Target, a Rieske domain-containing protein: MFIALERLINLDEGYRRSFQVAGRSLLLLVVEGQPVLLENRCPHQGASLHDASLQGRVLRCARHGVEFDLRSGQALNAQCTGLSLLHTAYDGDRIGVDL

Starting nanobody (VHH): QVQLQESGGGLVQAGGSLKLSCTASGLISSLQLMGWFRQIARKKREFVASIRVKSGRTNYLDSVKGRFIISRDDAKNTLYLQMNSLKPEDTAVYYCAAFRRYYDYSDDGDKTYWGQGTQVTVSS

The two are predicted to dock like this:
């Protein structure tokens, strides 16, 4: 089932928005022109990633400073599970997710 | 208005290449994003690739990354899609699209313009 999140025209560099979808909090980012969709929950201790800082493709959780690579989802400076990255889906001029 | 005129479709064998073109005319100075989409009959129109007009940043459908290259010639107002290593599953009508951002509550807000489409058929 496709769930639309955003229009393609709105996906400018630096885009960041959270969505509540099917009981999940999702975070959509645009980094270096590429959309990245992930669960909006730091794997370390569950903090929201909405206010995380971003340097290149490294997302740094604001609560404890755990850093994650956005391509792989892997934690870079802590031993925890990685980000939950989701595949984006498309329908016409909309980006979203198939759940 | 914006008018989009596609060309370059056709029949090609699997593994082959095609280059699609799309010339934009009309009120094109406000366009911010251009892209290619494809559609098999009775299915949704699938995003293939996009390019930001000013920055040149690109985005691709995962299944075409590394095989397709979107580009734009600013002087000719022409969008291209170089399609390499074509597979039968790439068979579709390919549409050019251009996007204008909505800046206020006027009836001339955000708009998507579509070409009429060009058929690409990849035989096995």
């Amino acid at each position: 089932m496709f769930i639309a999140l955003e229009r393609l025209i709105n996906l400018d560099e630096g885009y960041r928005r959270s969505f509540q979808v099917a009981g999940r909090s999702l975070l959509l980012l645009v980094v270096e022109g590429q959309p990245v969709l992930l669960e909006n929950r730091c794997p370390h201790q569950g903090a929201s990633l909405h206010d995380a800082s971003l340097q290149g493709r490294v997302l740094r959780c604001a609560r404890h400073g755990v850093e994650f690579d956005l391509r792989s989802g892997q934690a870079l400076n802590a031993q925890c599970t990685g980000l939950s990255l989701l595949h984006t889906a498309y329908d016409g001029d909309r980006i979203g997710v198939d759940l | 208005q914006v008018q989009l005129q596609e060309s370059g479709g056709g029949l090609v064998q699997a593994g082959g290449s095609l280059k699609l073109s799309c010339t934009a005319s009309g009120l094109i100075s406000s366009l911010q994003l251009m892209g290619w989409f494809r559609q098999i009959a009775r299915k949704k129109r699938e995003f293939v690739a996009s390019i930001r007009v000013k920055s040149g940043r690109t985005n691709y459908l995962d299944s075409v990354k590394g095989r397709f290259i979107i580009s734009r010639d600013d002087a000719k107002n022409t969008l291209y899609l170089q399609m390499n290593s074509l597979k039968p599953e790439d068979t579709a009508v390919y549409y050019c699209a251009a996007f204008r951002r909505y800046y206020d509550y006027s009836d001339d807000g955000d708009k998507t313009y579509w070409g009429q489409g060009t058929q690409v058929t990849v035989s096995s």

The site centred on the target's helical residues L8, I9 and N10, flanked by R7, D12 and E13, and extended to its E32–P35 and Y90–D93 stretches. All three CDRs of the binder took part, while framework residues F37 and F47 lay against target L8, and binder R45 formed a backbone hydrogen bond with target G92.

Numbering is sequential along each chain and follows no antibody scheme. All structures and outcomes here came from computation, not experiment. Each design was compared with its parent, the best design up to that point.

## Design 1: Q32N, L33A, Y105G, D107Y

Together, Q32N, L33A, Y105G and D107Y were strongly disfavored by the calculation. In the parent, Q32 touched target I9 and L33 covered target L8 and I9, while Y105 and D107 had no steady contacts. Shortening the CDR1 side chains may have uncovered this hydrophobic patch, but no reliable complex emerged to show it.

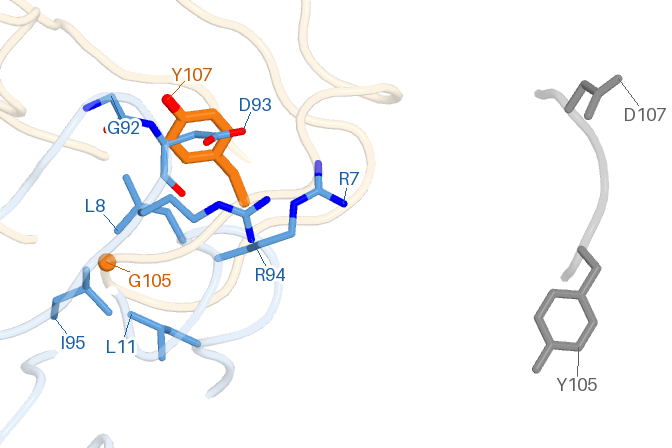
D107Y and Y105G overlaid on the parent's pose near target R7, L8 and D93, with old side chains gray, new ones orange and target residues blue. Throughout, dashed lines are the polar contacts of just the one model drawn; a bond that most other predictions lack is treated as absent in the text.

## Design 2: L33T, N59K, R100I, R101Y

With L33T, N59K, R100I and R101Y, the nanobody was expected to be a much weaker binder, and its placement became uncertain. R101 had formed hydrogen bonds to target I9 and N10 and a salt bridge with target D12. Losing its charge may have hurt, as may putting polar threonine beside target L8.

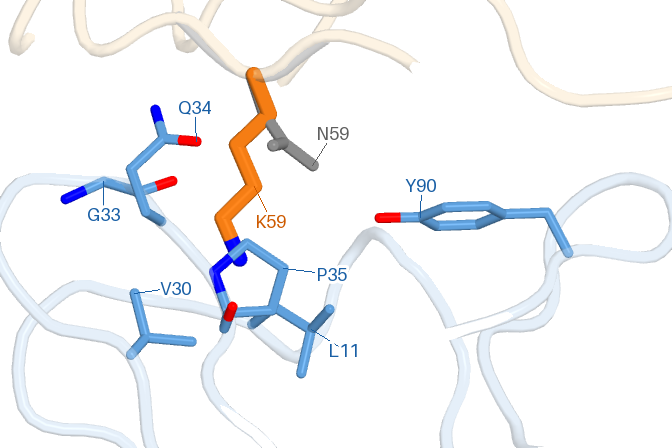
N59K overlaid on the parent's pose near target Q34, P35 and Y90.

## Design 3: F99L, T112I

The pair F99L and T112I was disfavored by the calculation. F99 had rested against target I9 and D93, and T112 had hydrogen-bonded to that aspartate. Isoleucine has no hydroxyl to offer a carboxylate, a possible cost, although the new geometry was too uncertain to interpret.

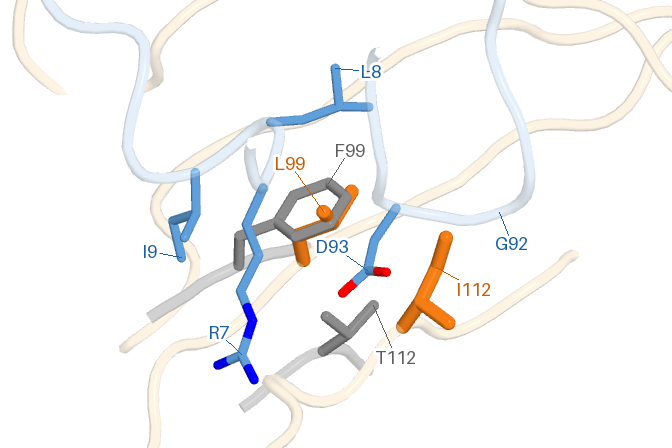
F99L and T112I beside target I9 and D93.

## Design 4: Q32F, T112W

The replacements Q32F and T112W were expected to give a far weaker binder. Large rings took the place of a glutamine against target I9 and a threonine bonded to target D93. Crowding is plausible, but the model found no dependable arrangement.

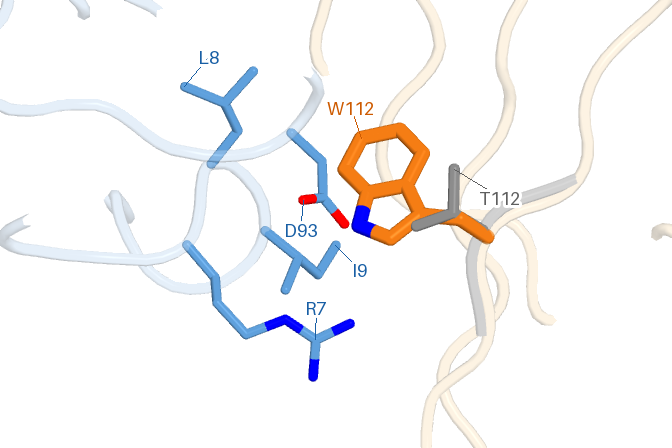
T112W superimposed on the parent's pose near target R7, I9 and D93.

## Design 5: N59T, D110Y

Combining N59T with D110Y was strongly favored by the calculation, and this design became the parent. Y110 exchanged the aspartate's salt bridge with target R7 for a hydrogen bond and reached target I9 as well. Tyrosine may suit this spot by offering both a nonpolar ring and a polar tip.

N59 had contacted target P35 and Y90, whereas T59 hydrogen-bonded to the backbone of target G33. Neighbouring Y60 gained a backbone hydrogen bond to target Q34, while R101 lost its salt bridge with target D12. Neither replacement could be credited alone.

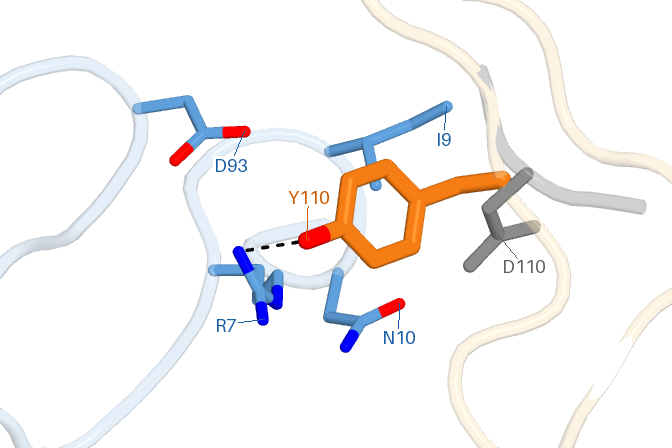
D110Y among target R7, I9, N10 and D93.

## Design 6: R52M, R101Y

A much weaker binder was expected from R52M and R101Y. R52 had hydrogen-bonded to the backbone of target L8, I9 and L11 and paired with target D12, and R101 had bonded to target N10. Methionine cannot reproduce arginine's polar network, which may explain why no convincing complex was predicted.

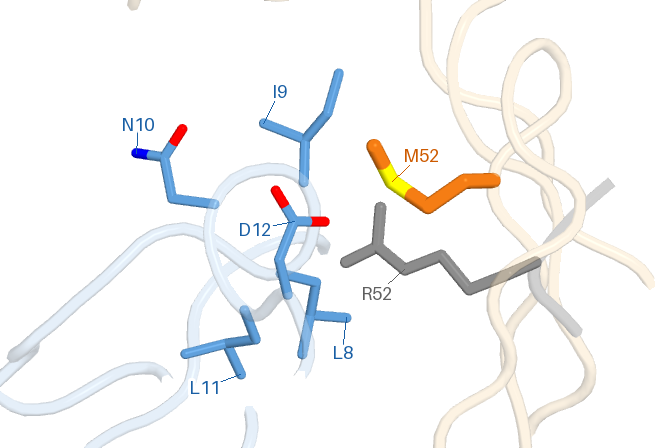
R52M beside target residues L8 through D12.

## Design 7: R57H, T59W, F99S, R101P

The calculation heavily disfavored R57H, T59W, F99S and R101P. The old side chains had supplied, respectively, a salt bridge to target E13, a hydrogen bond to target G33, packing on target I9 and D93, and a hydrogen bond to target N10. With so much altered and the binding mode unresolved, no single cause stood out.

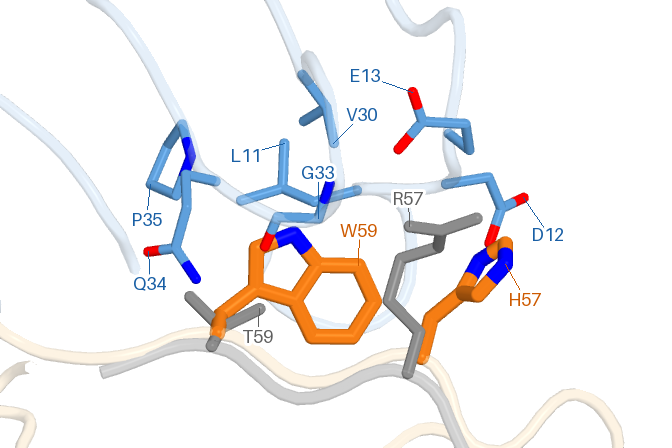
T59W and R57H near target E13, G33, Q34 and P35.

## Design 8: L33F, D108E

The design carrying L33F and D108E was expected to be a far weaker binder. F33 still touched target L8 and I9, but E108 lost the salt bridge that D108 made with target R7, despite having the same charge. The bond from Y60 to target Q34 also vanished, along with some packing by R57 and T59. The larger ring may have nudged the binder out of position.

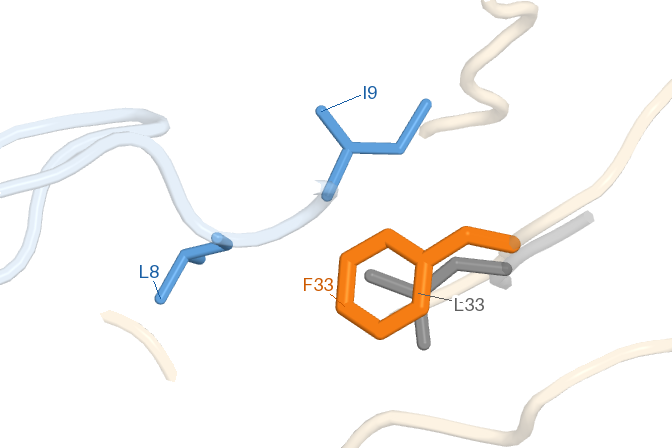
L33F against target L8 and I9.

## Design 9: T59A, R100Y, R101M, Y110G

T59A, R100Y, R101M and Y110G were strongly disfavored as a set. They removed the side chains that hydrogen-bonded to target G33, N10 and R7, and the nanobody settled in a different orientation, with A59 at target G92, Y100 at target Y90 and M101 at target H87. These new contacts apparently did not compensate.

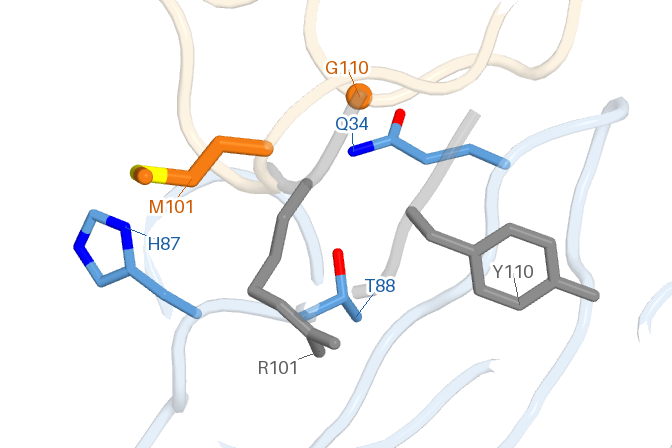
Y110G and R101M near target Q34, H87 and T88, with the parent laid onto the new pose.

## Design 10: R52K, R57K, Y110F

R52K, R57K and Y110F were expected to make a much weaker binder, and the model could not place it reliably. Lysine keeps the charge that faced target D12 and E13 but lacks arginine's broad array of hydrogen-bond donors. Phenylalanine lacks the hydroxyl available to target R7. Charge and ring shape alone therefore seemed insufficient at one or more of these positions.

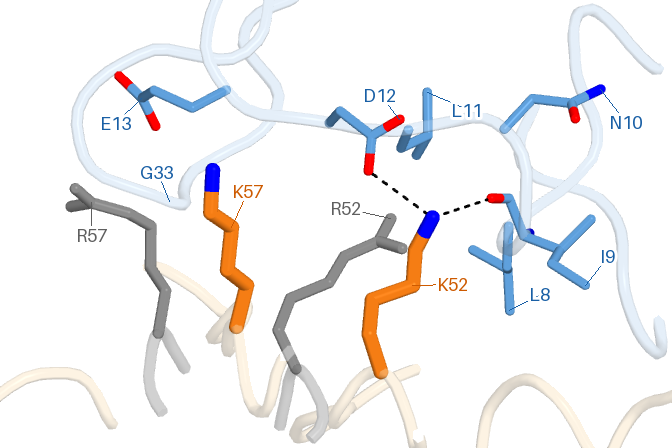
R52K and R57K near target L8 through E13 and G33.

## Design 11: Q32K, R100E, D107P, T112S

With Q32K, R100E, D107P and T112S, a stronger binder was expected, and all four were carried forward. K32 kept the packing on target I9 and added a salt bridge to target D12, a plausible benefit of a long aliphatic chain ending in a positive charge. E100, like the arginine before it, only grazed target I9, and P107 had no steady contact. The gain came even though S112 lost the hydrogen bond to target D93.

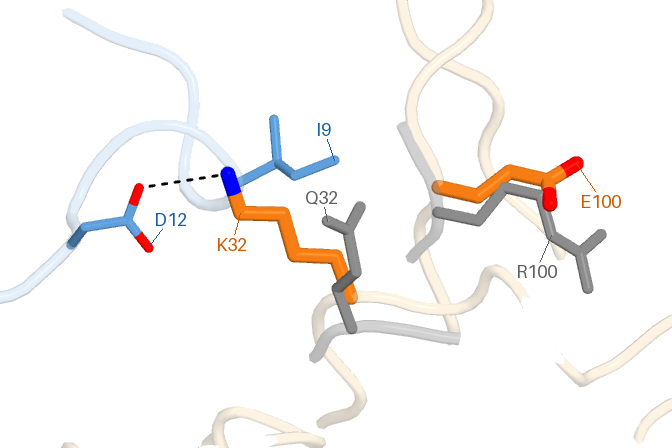
Q32K and R100E near target I9 and D12.

## Design 12: L33V, R52M, T59H, Y110F

The combination of L33V, R52M, T59H and Y110F was heavily disfavored by the calculation. It again removed the R52 network, along with the hydroxyl of Y110, which in this parent bonded to target D93. The side chains facing target L8 and G33 changed too, and without a trustworthy structure the cause remained open.

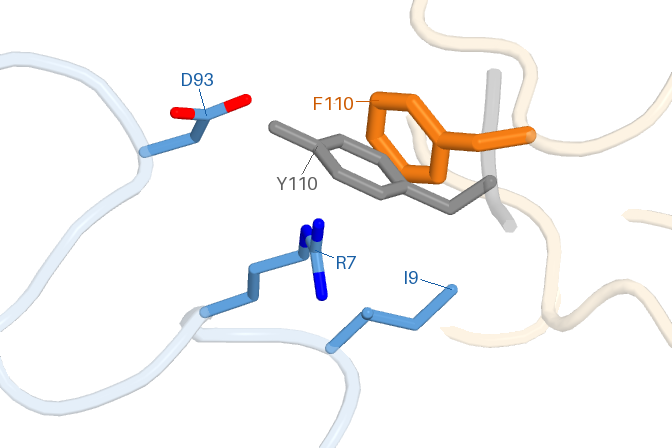
Y110F overlaid on the parent's pose beside target R7, I9 and D93.

## Design 13: V53I, Y102I, S106D

The calculation favored V53I, Y102I and S106D, making this design the new parent. None of these positions touched the target steadily before or after, so direct contacts did not explain the result. Elsewhere, P107 gained a backbone hydrogen bond to target N10 and R52 lost its packing on target D12, perhaps through changes in loop shape.

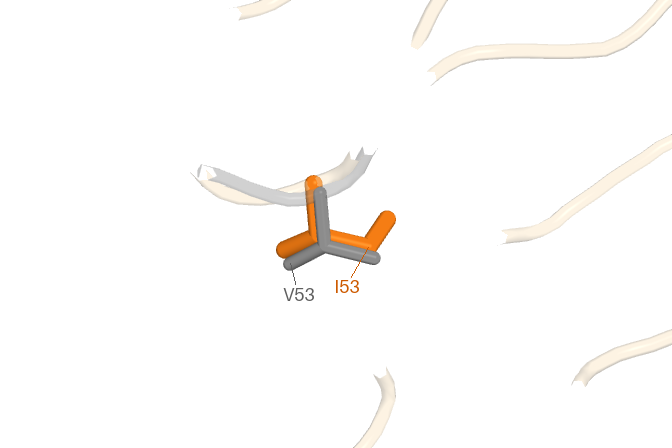
V53I, with no target residue close enough to be drawn.

## Design 14: S30G, R57T, F99I

After S30G, R57T and F99I, binding was expected to be about the same, and the parent was kept. T57 gave up the salt bridge to target E13, I99 retained target I9 but not D93, and position 30 stayed out of contact. New contacts from R52, S112 and W114 to target D12, D93 and G92, respectively, may have offset the losses.

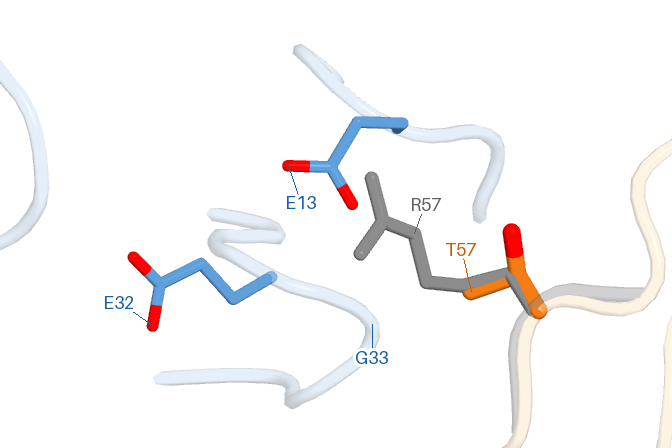
R57T near target E13, E32 and G33.

## Design 15: R57Q, T59N, P107S

Introducing R57Q, T59N and P107S was strongly disfavored by the calculation. Q57 kept a hydrogen bond to target E13, but the bonds from positions 59 and 107 to target G33 and N10 disappeared. So did the links from Y60 to target Q34 and from D108 to target R7. Since design 14 tolerated losing the salt bridge to target E13, these other losses seemed the likelier cause.

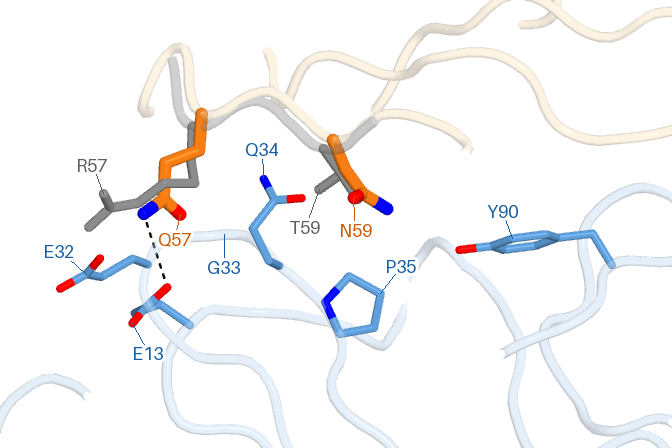
T59N and R57Q near target E13, G33, Q34 and P35.

## Design 16: E100S, R101S

With E100S and R101S, the nanobody was expected to be a much weaker binder. Position 100 still only brushed target I9, whereas S101 lost arginine's packing on that residue and its hydrogen bond to target N10. P107 also lost its bond to target N10, and Y110 its packing on target D93. The contacts pointed to R101S, though it was not tried alone.

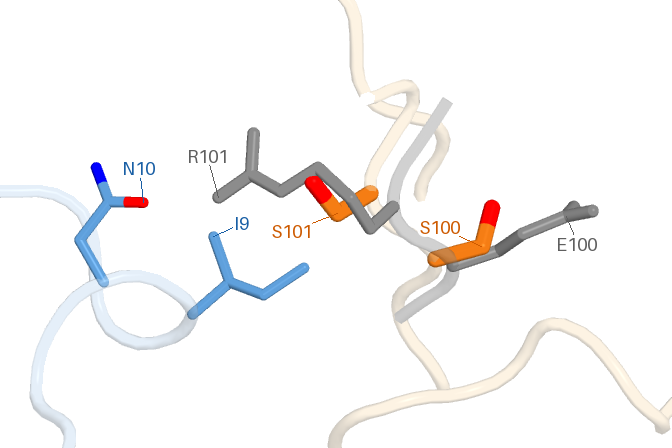
R101S and E100S beside target I9 and N10.

## The resulting nanobody

Design 13 was the best overall and was expected to be a far stronger binder than the start. It carried Q32K, V53I, N59T, R100E, Y102I, S106D, D107P, D110Y and T112S.

Final sequence: QVQLQESGGGLVQAGGSLKLSCTASGLISSLKLMGWFRQIARKKREFVASIRIKSGRTTYLDSVKGRFIISRDDAKNTLYLQMNSLKPEDTAVYYCAAFERIYDYDPDGYKSYWGQGTQVTVSS

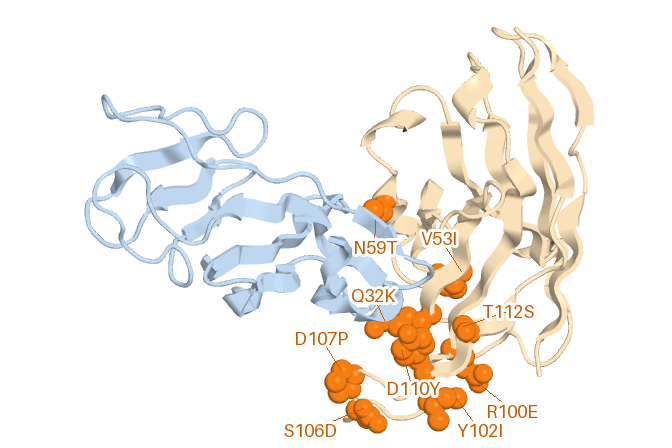
The whole final complex, with the target pale blue, the binder pale orange and the side chains that differ from the start as orange spheres.

## What the target wants

The predictions favored nonpolar cover for target L8 and I9, provided by binder L33, F37, F47, F99 and Y110, with polar contacts around it. The preferred side chains were arginine at 52 for the target backbone and D12, lysine at 32 for target D12, arginine at 101 for target N10, and aspartate at 108 for target R7. Tyrosine at 110 spanned target R7, I9 and D93, while threonine at 59 and the backbone bond of Y60 held target G33 and Q34.

Designs that replaced L33, R52 or R101, or moved away from T59 or Y110, were all strongly disfavored, even when the replacements were conservative. Binder positions 57, 99 and 112 tolerated smaller side chains in some combinations. Because every design changed several residues, these preferences describe combinations more securely than single positions.